User: The target is a GSKIP domain-containing protein from Flavobacteriales.

Target sequence: MKEELNLPCLYRVSVDNETNIFSFTTKNGIEYKVAFIDNLFLFKGTSVEHLISKVYSLNIEKVSNSIEPLDKGTQNTIETIITLFFKDRENSLMYTCETSDSKEKFRVKKFDKWYAESEIKGEVIKLDANFGNSPTFYNAFLFHAENPFRNQLKTGYDELVATLQK

Starting minibinder: MDKIKEYKILGLNGMASIERFSRSEKKVSANPEGLKIFRELKEEYKKLLKEYSEVEAKRKMSEIIKKKMK

Structure prediction before any mutation:
């Protein structure tokens, strides 16, 4: 069952109460789904494995094969969903830019610009790491500056990145 | 054998990239065990996509990976 949310963004967002998947439909009839998927398993074997929780990956699905460019309303709506996610100060969020030849650098710049221009800048810490060699994986790990586990999240991320760079 | 590292690499790249990885499996892992893990997860993801949306399938893949890492 979906519940409609009253969010301050262009498109009307609903959430499926059973899955906690957010969805909205653009003015052009294109459906998007946004999910925050449990990613805590990444910290297995780190010094903080049993000290942290609420680690999620950001997953965005365009439910359409259309080639329409991403509109500003869609960007605004996704940013609002992410802002809602961080109202829980214990939440942390990870994303990885898809590995491809030249396109991962473009995607990195796009996400960096989003963060720099967002309302969460200065409230949400963003850690960045690259690992691998041909291809290189860009990863970002975000959590609120007031997260009670912020130090453990930082320590765990540094250990994870060091492991993956070996 | 460091299966945990291979599962972390796959989790970080997100299951949405599995089809791109199939073109050059060396970019996923040069380790034979890692390649086997990649192939097994790719087949499971394909099965899930027959019944579920992409985000639902990825959530189920996260649970599968977590179970395999136990």
């Amino acid at each position: 069952m979906k519940e409609e949310l009253n969010l301050p963004c262009l498109y009307r967002v609903s959430v499926d109460n059973e899955t906690n998947i957010f969805s909205f439909t653009t003015k052009n009839g294109i459906e998007y789904k946004v999910a925050f998927i449990d990613n805590l398993f990444l910290f297995k074997g780190t010094s903080v494995e049993h000290l942290i929780s609420k680690v999620y990956s950001l997953n965005i699905e365009k439910v359409s094969n259309s080639i329409e460019p991403l509109d500003k309303g869609t960007q605004n709506t996704i940013e609002t969903i992410i802002t809602l996610f961080f109202k829980d100060r214990e939440n942390s969020l990870m994303y990885t830019c898809e590995t491809s030849d030249s396109k991962e650098k473009f995607r990195v710049k796009k996400f960096d610009k989003w963060y720099a221009e967002s309302e969460i800048k200065g409230e949400v810490i963003k850690l960045d790491a690259n690992f691998g060699n041909s291809p290189t994986f860009y990863n970002a790990f975000l959590f609120h500056a007031e997260n009670p586990f912020r130090n453990q999240l930082k320590t765990g991320y540094d250990e994870l990145v060091a492991t993956l760079q070996k | 054998m460091d299966k945990i590292k291979e599962y972390k690499i796959l989790g970080l790249n997100g299951m949405a990239s599995i089809e791109r990885f199939s073109r050059s499996e060396k970019k996923v892992s040069a380790n034979p065990e890692g390649l086997k893990i990649f192939r097994e997860l790719k087949e499971e993801y394909k099965k899930l996509l027959k019944e579920y949306s992409e985000v639902e399938a990825k959530r189920k893949m996260s649970e599968i990976i977590k179970k395999k890492m136990k």

Expert: All structures and outcomes here are computed predictions, not measurements.

User: Is S17F/S62A expected to raise or lower affinity? Binder S17 has no steady contact, while S62 hydrogen-bonds to target D38's backbone.

Expert: It is expected to lower it, so the starting design remains the running best. F17 reaches target F137, but alanine cannot make the hydrogen bond, which may be the greater loss.

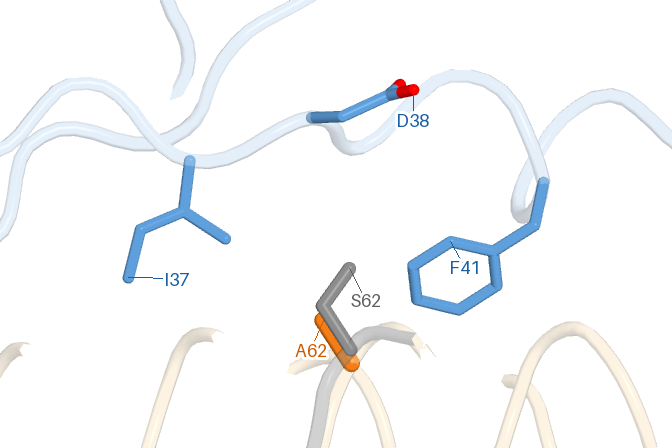
S62A beside target I37, D38 and F41, with the old side chain gray, the new one orange and target residues blue. The close-ups each come from a single predicted structure, whose polar contacts are dashed; only those that persist from model to model count as bonds in the text.

User: How does K58Q/R59Q rank against the running best? Binder K58 grazes target I37 and N59; R59 rests on I37 and hydrogen-bonds to the T19 and F36 backbones.

Expert: They look equivalent in predicted binding, so neither edit is kept. Q58 hydrogen-bonds to target N59, while Q59 loses the F36 bond but adds I21. These changes may cancel.

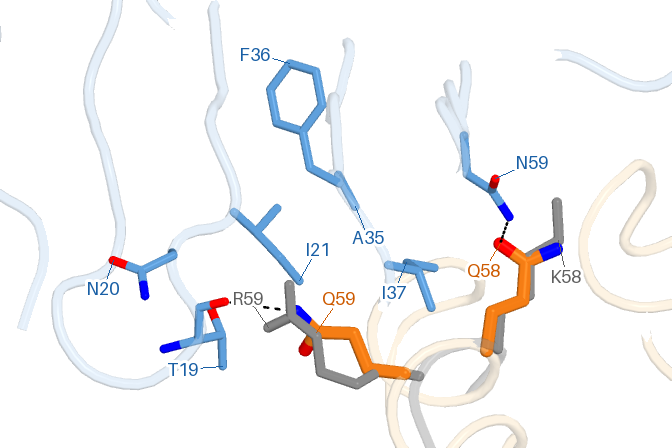
K58Q/R59Q with target T19, I21, I37 and N59.

User: Is I4D/K8R/R59V worth making? Binder I4 touches target K44, K8 hydrogen-bonds to the L42 and K44 backbones, and R59 to those of T19 and F36.

Expert: Probably not; binding is predicted to fall, and the edits are dropped. D4 forms a salt bridge with target K44, but R8 loses the L42 bond and V59 loses both of its own, plausibly outweighing that gain.

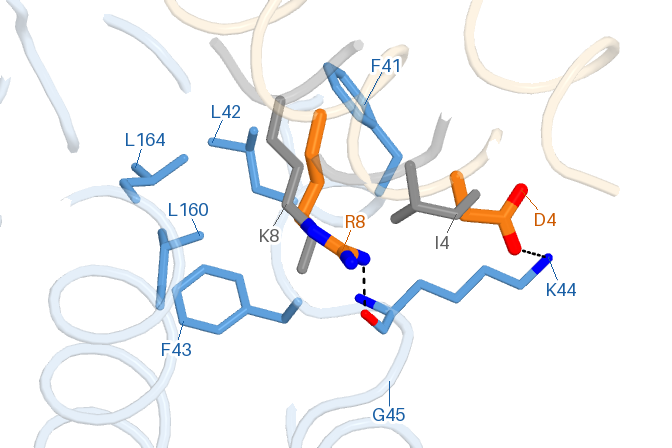
I4D/K8R near target L42, K44 and L160.

User: Does E54Y/M69I make a worse binder? Binder E54 sits against the like-charged target E61, and M69 lies on F41 and K44.

Expert: Yes, far worse in the prediction, so it is discarded. Y54 removes the repulsion and still touches target E61, while I69 keeps only F41. Methionine's reach may matter, though these contacts hardly explain so large a drop.

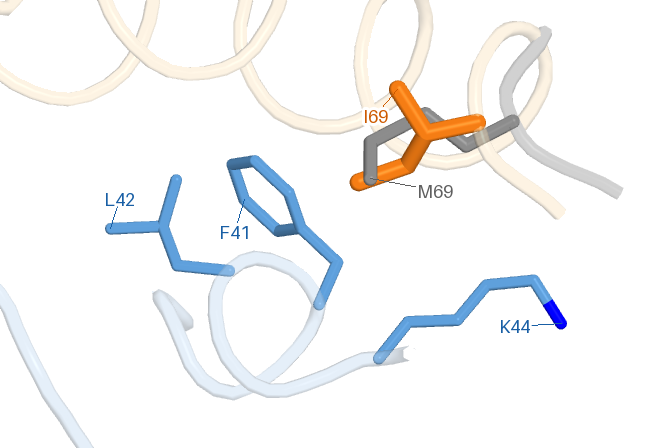
M69I beside target F41, L42 and K44.

User: Does K5N/R20E/E56L loosen the hold? Binder K5 contacts target L164 and the K166 backbone, R20 forms a salt bridge with E98, and E56 grazes I21.

Expert: Yes, the predicted hold is much reduced, and the starting design stays. No reliable bound arrangement emerges, so the new contacts are unknown. Repulsion between E20 and target E98 is one possibility.

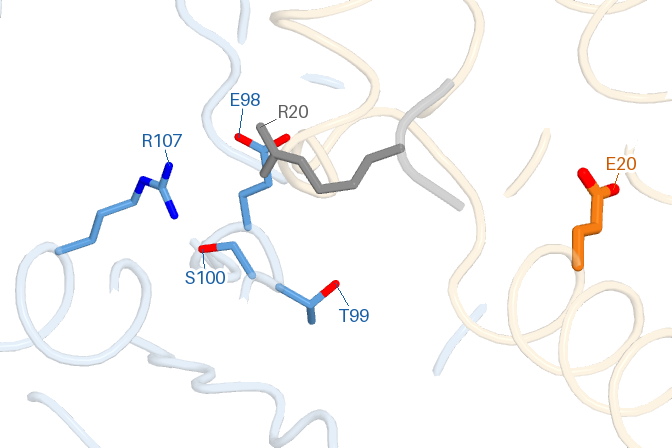
R20E near target E98 and R107, with the variant laid onto the earlier pose.

User: Should L12M/R20F enhance or reduce affinity? Binder L12, in helix 1, nestles against target L42, F131 and L164; R20 pairs with E98.

Expert: Neither is expected, so the edits are not kept. M12 preserves those hydrophobic contacts, and F20 trades the salt bridge for packing on target F137. That bridge therefore seems replaceable.

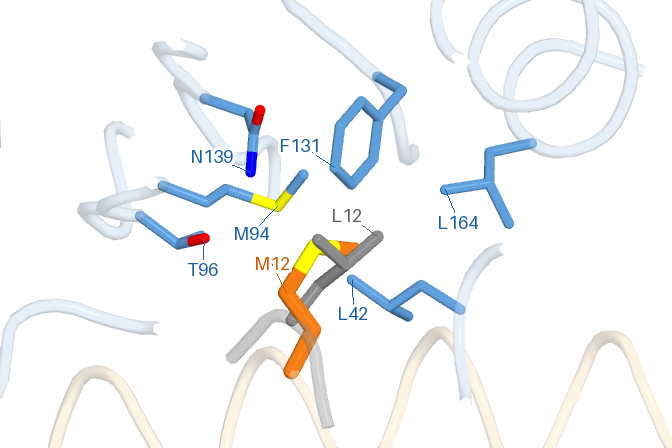
L12M among target L42, T96, F131 and L164.

User: Which binds more strongly, N13A/S24A/E54L or the running best? Binder N13 touches target F137, S24 has no regular partner, and E54 faces E61.

Expert: The variant is predicted to be stronger and becomes the running best. A13 stays on target F137, A24 brushes P135, and L54 contacts E61 without repulsion. Binder K58 also gains a hydrogen bond to target N59. Charge relief may help, but the tyrosine design had that too, and no edit is isolated.

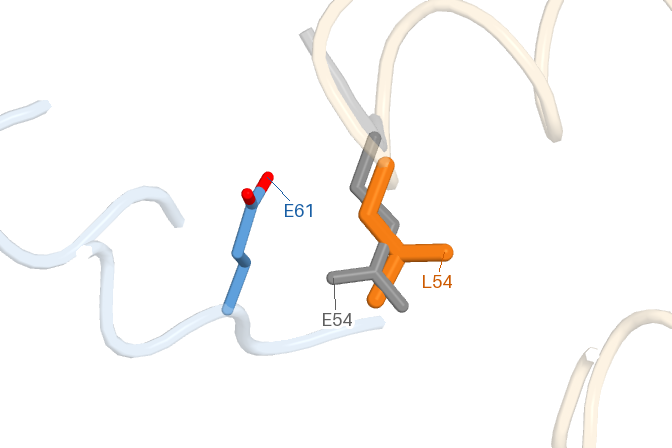
E54L beside target E61.

User: Is K8F/E56Y/R59M worthwhile? Binder K8 bonds to the target's L42 and K44 backbones, E56 touches I21, and R59 lies on T19 and I37.

Expert: Probably not; weaker binding is predicted, so it is set aside. The binder shifts, with Y56 on target T19 and I21, and M59 on I21 and I37. F8 finds no lasting contact, suggesting that lysine's hydrogen bonds help position helix 1.

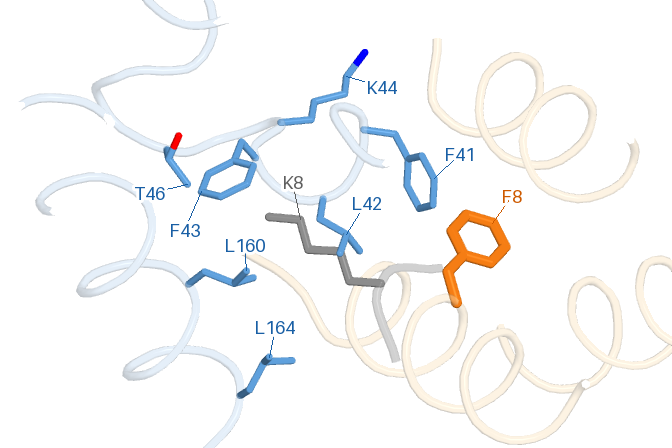
K8F near target L42, K44 and L160.

User: Is the binder worse after K27L/Y45F/V55L? Its K27 skims target G132, L164 and K166, Y45 has no steady contact, and V55 sits on I21, K33, A35 and N59.

Expert: No, it is predicted to bind better, and this becomes the running best. L27 settles onto target G132, P135 and F137, a largely nonpolar patch that should suit leucine. L55 retains valine's packing and extends it to E61, while F45 stays off the interface. Either leucine could contribute.

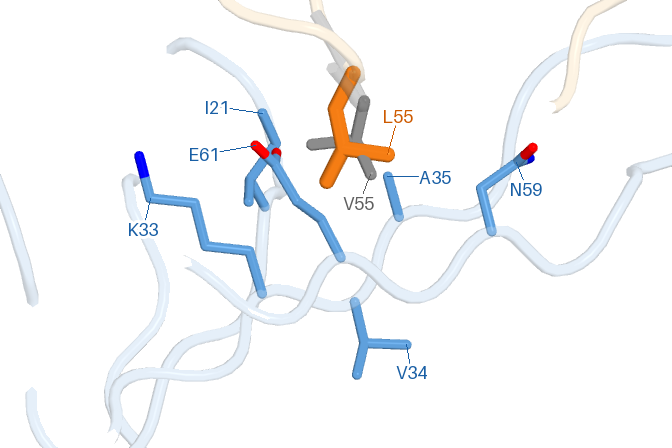
V55L among target I21, K33, A35, N59 and E61.

User: Does L12I/R59Q weaken the hold? Binder L12 contacts target L42, F131 and L164; R59 touches I37 and bonds to T19's backbone.

Expert: No, the predicted hold is about the same, and neither edit is retained. I12 adds target M94 and N139, and Q59 adds I21. Both preserve the existing contacts, which may matter more than adding others.

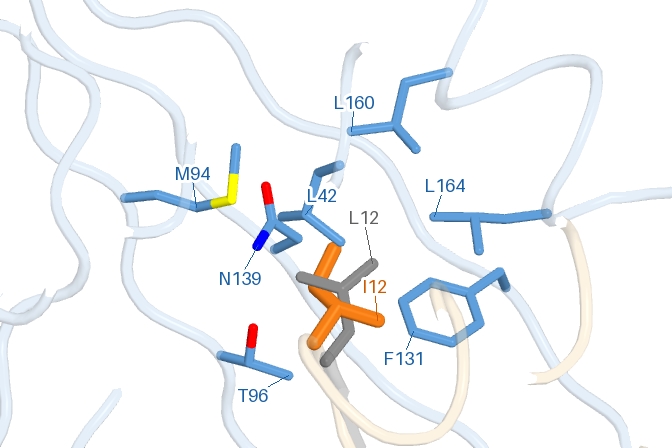
L12I among target L42, M94, F131, N139 and L164.

User: Is L27E/M69F expected to enhance or reduce affinity? Binder L27 covers target G132, P135 and F137, and M69 covers F41 and K44.

Expert: A large reduction is expected, so it is dropped. E27 only skims the target's N133–P135 loop, and F69 leaves F41 and merely grazes K44. Losing two hydrophobic contact patches is the likely cause.

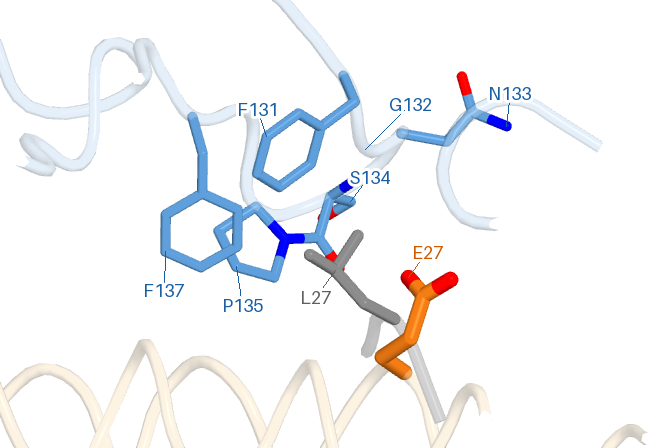
L27E near target G132, P135 and F137.

User: Where does L12A/L27P/K58M rank? Binder L12 touches target L42, F131 and L164, L27 lies by P135, and K58 touches I37 and bonds to N59.

Expert: The running best is predicted to bind far more strongly and stays. A12 no longer reaches target L164, P27 loses contact, and M58 cannot make the hydrogen bond. Proline may also disrupt helix 2.

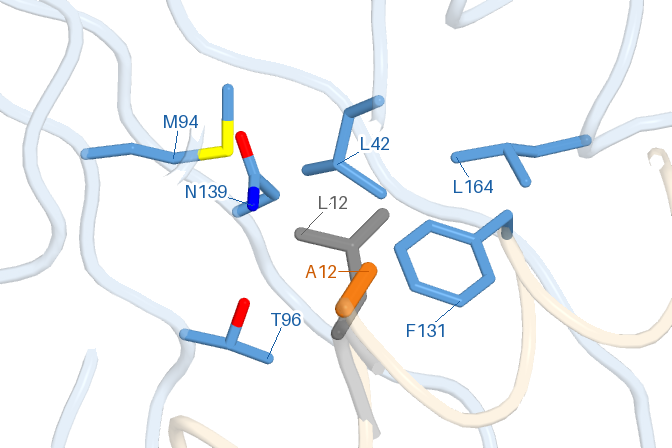
L12A among target L42, F131 and L164.

User: Would I9V/K26E/L54R pay off? Binder I9 brushes target L164, K26 brushes S134 and P135, and L54 rests on E61.

Expert: Probably not; a steep fall in binding is predicted, so it is discarded. The binder has no dependable placement, leaving the cause unclear. Opposite charges alone would have favored R54 beside target E61.

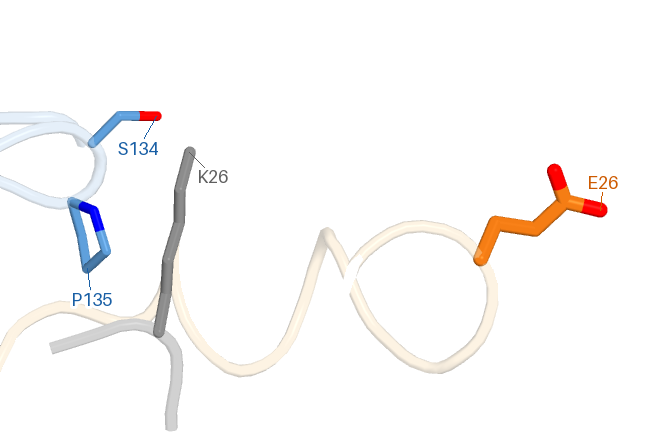
K26E near target S134 and P135, with the variant laid onto the earlier pose.

User: Does R59Q/K70E leave a worse binder? Its R59 contacts target I37 and T19's backbone, while the terminal K70 grazes K44.

Expert: No, better binding is predicted, making this the running best. Q59 keeps both contacts and adds target I21; E70 has no steady partner. Earlier designs with R59Q came out level, so K70E may help by removing a positive charge near target K44, though the contacts do not settle this.

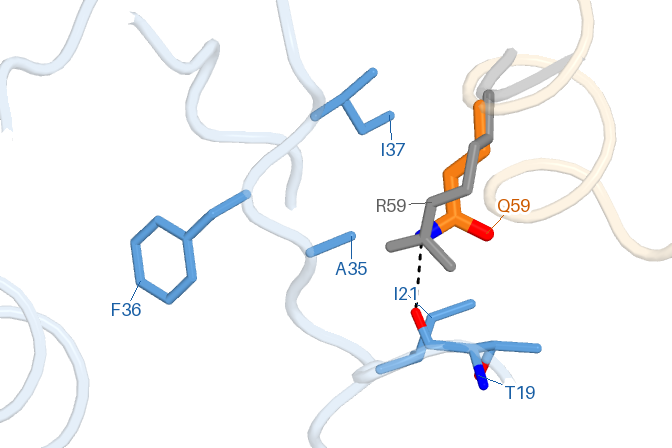
R59Q beside target T19, I21 and I37.

User: Does K5N/L54R/L55N reduce the hold? Binder K5 touches target T163 and bonds to K166's backbone, L54 touches E61, and L55 spans I21, K33–A35, N59 and E61.

Expert: Yes, the predicted hold drops sharply, so it is not kept. N5 loses its hydrogen bond, and R54 touches target E61 without a salt bridge. N55 bonds to target N59 but packs only against I21 and A35, suggesting that this strand surface prefers a nonpolar side chain.

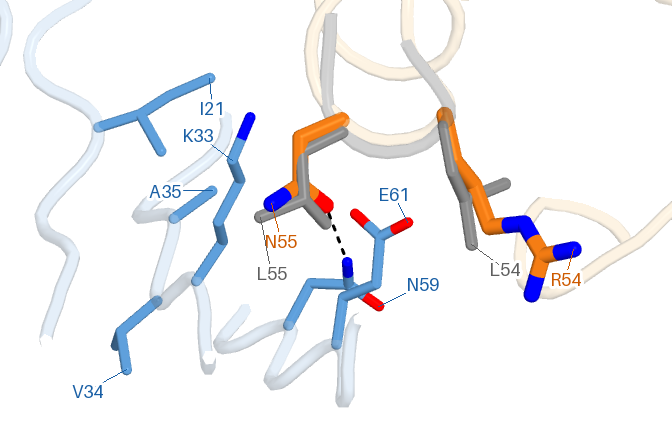
L54R/L55N with target I21, A35, N59 and E61.

User: Which way should L12K/R23D/A24Y move affinity? Binder L12 lies among target L42, T96, F131 and L164, R23 pairs with E98, and A24 grazes P135.

Expert: It is expected to fall, and the edits are dropped. The binder shifts: Y24 reaches target F137, but K12 retains only L164 and D23 faces the like-charged E98. Both new charges seem poorly placed.

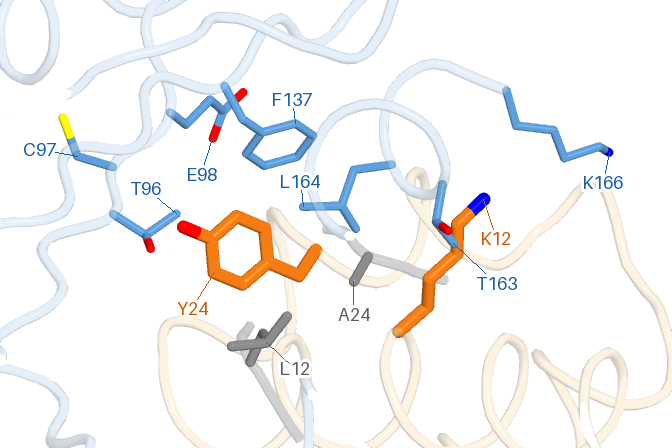
L12K/A24Y near target T96, F137 and L164, with the old binder laid onto the new pose.

User: How does I4V/I9L/Q59M compare with the running best? Binder I4 grazes target K44, I9 grazes F131 and L164, and Q59 touches I21 and I37 and bonds to T19's backbone.

Expert: The running best is predicted to be stronger and stays. V4 changes little, and L9 packs more closely. However, M59 loses the hydrogen bond and binder R20 loses its salt bridges to target E98 and D101, which may outweigh that packing.

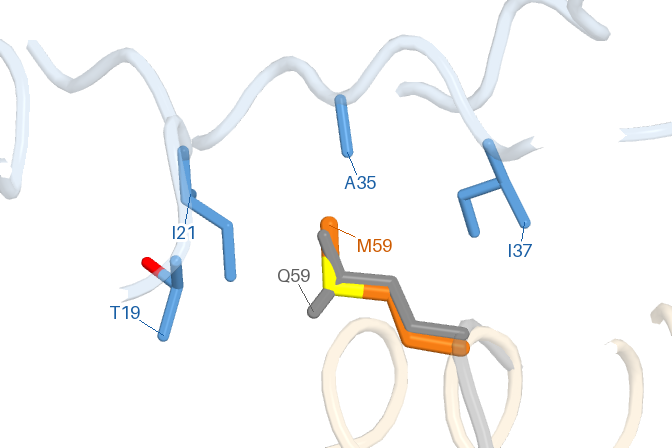
Q59M beside target T19, I21 and I37.

User: Is L12R/K58Y worth trying? Binder L12 occupies the target's L42/F131/L164 pocket, while K58 touches I37 and bonds to target N59.

Expert: Probably not; binding is predicted to fall greatly, so it is discarded. R12 keeps only target L164, and Y58 loses the bond and just brushes I37. As with lysine, the pocket seems to exclude a charged side chain.

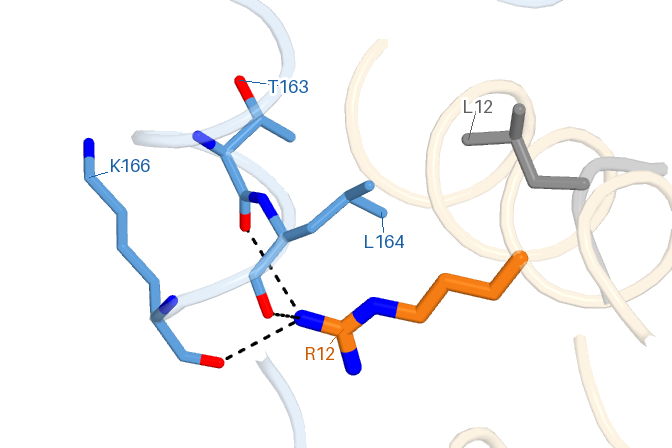
L12R near target T163, L164 and K166, with the old binder laid onto the new pose.

User: Which design is best overall, and what does this target want?

Expert: The best carries N13A/S24A/K27L/Y45F/E54L/V55L/R59Q/K70E. It is predicted to bind far better than the start, with a confidently modelled interface.

Final sequence: MDKIKEYKILGLAGMASIERFSRAEKLVSANPEGLKIFRELKEEFKKLLKEYSLLEAKQKMSEIIKKKME

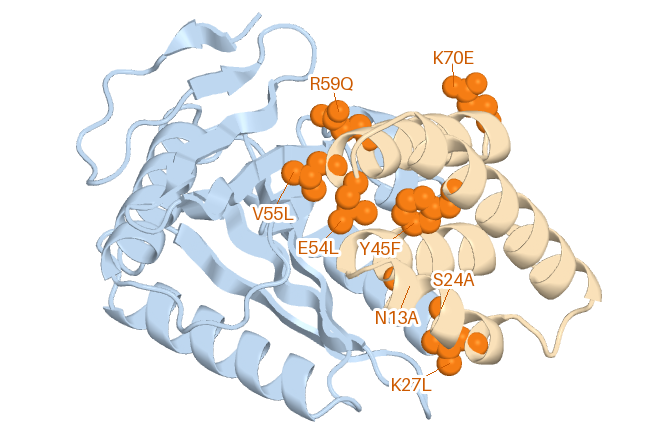
The final complex, with the target pale blue, the binder pale orange and side chains that differ from the start as orange spheres.

Expert: Edits always come in groups, so individual preferences are inferred. The predictions favor leucine, isoleucine or methionine at binder position 12, against target L42, F131 and L164. They favor leucine at 27 against P135 and F137, at 54 beside E61, and at 55 on the I21/A35 strands, plus methionine at 69 across F41 and K44.

Around this packing, they favor hydrogen bonds from binder K5, K8, Q59 and S62 to the target backbone, and from K58 to target N59. Binder R20 and R23 complement the target's acidic E98/D101 patch, although phenylalanine appears tolerated at 20.

The predictions argue against alanine or positive charge at binder position 12, acids at 20, 23 or 27, proline at 27, arginine or tyrosine at 54, asparagine at 55, and trading the hydrogen-bonding side chains for nonpolar ones.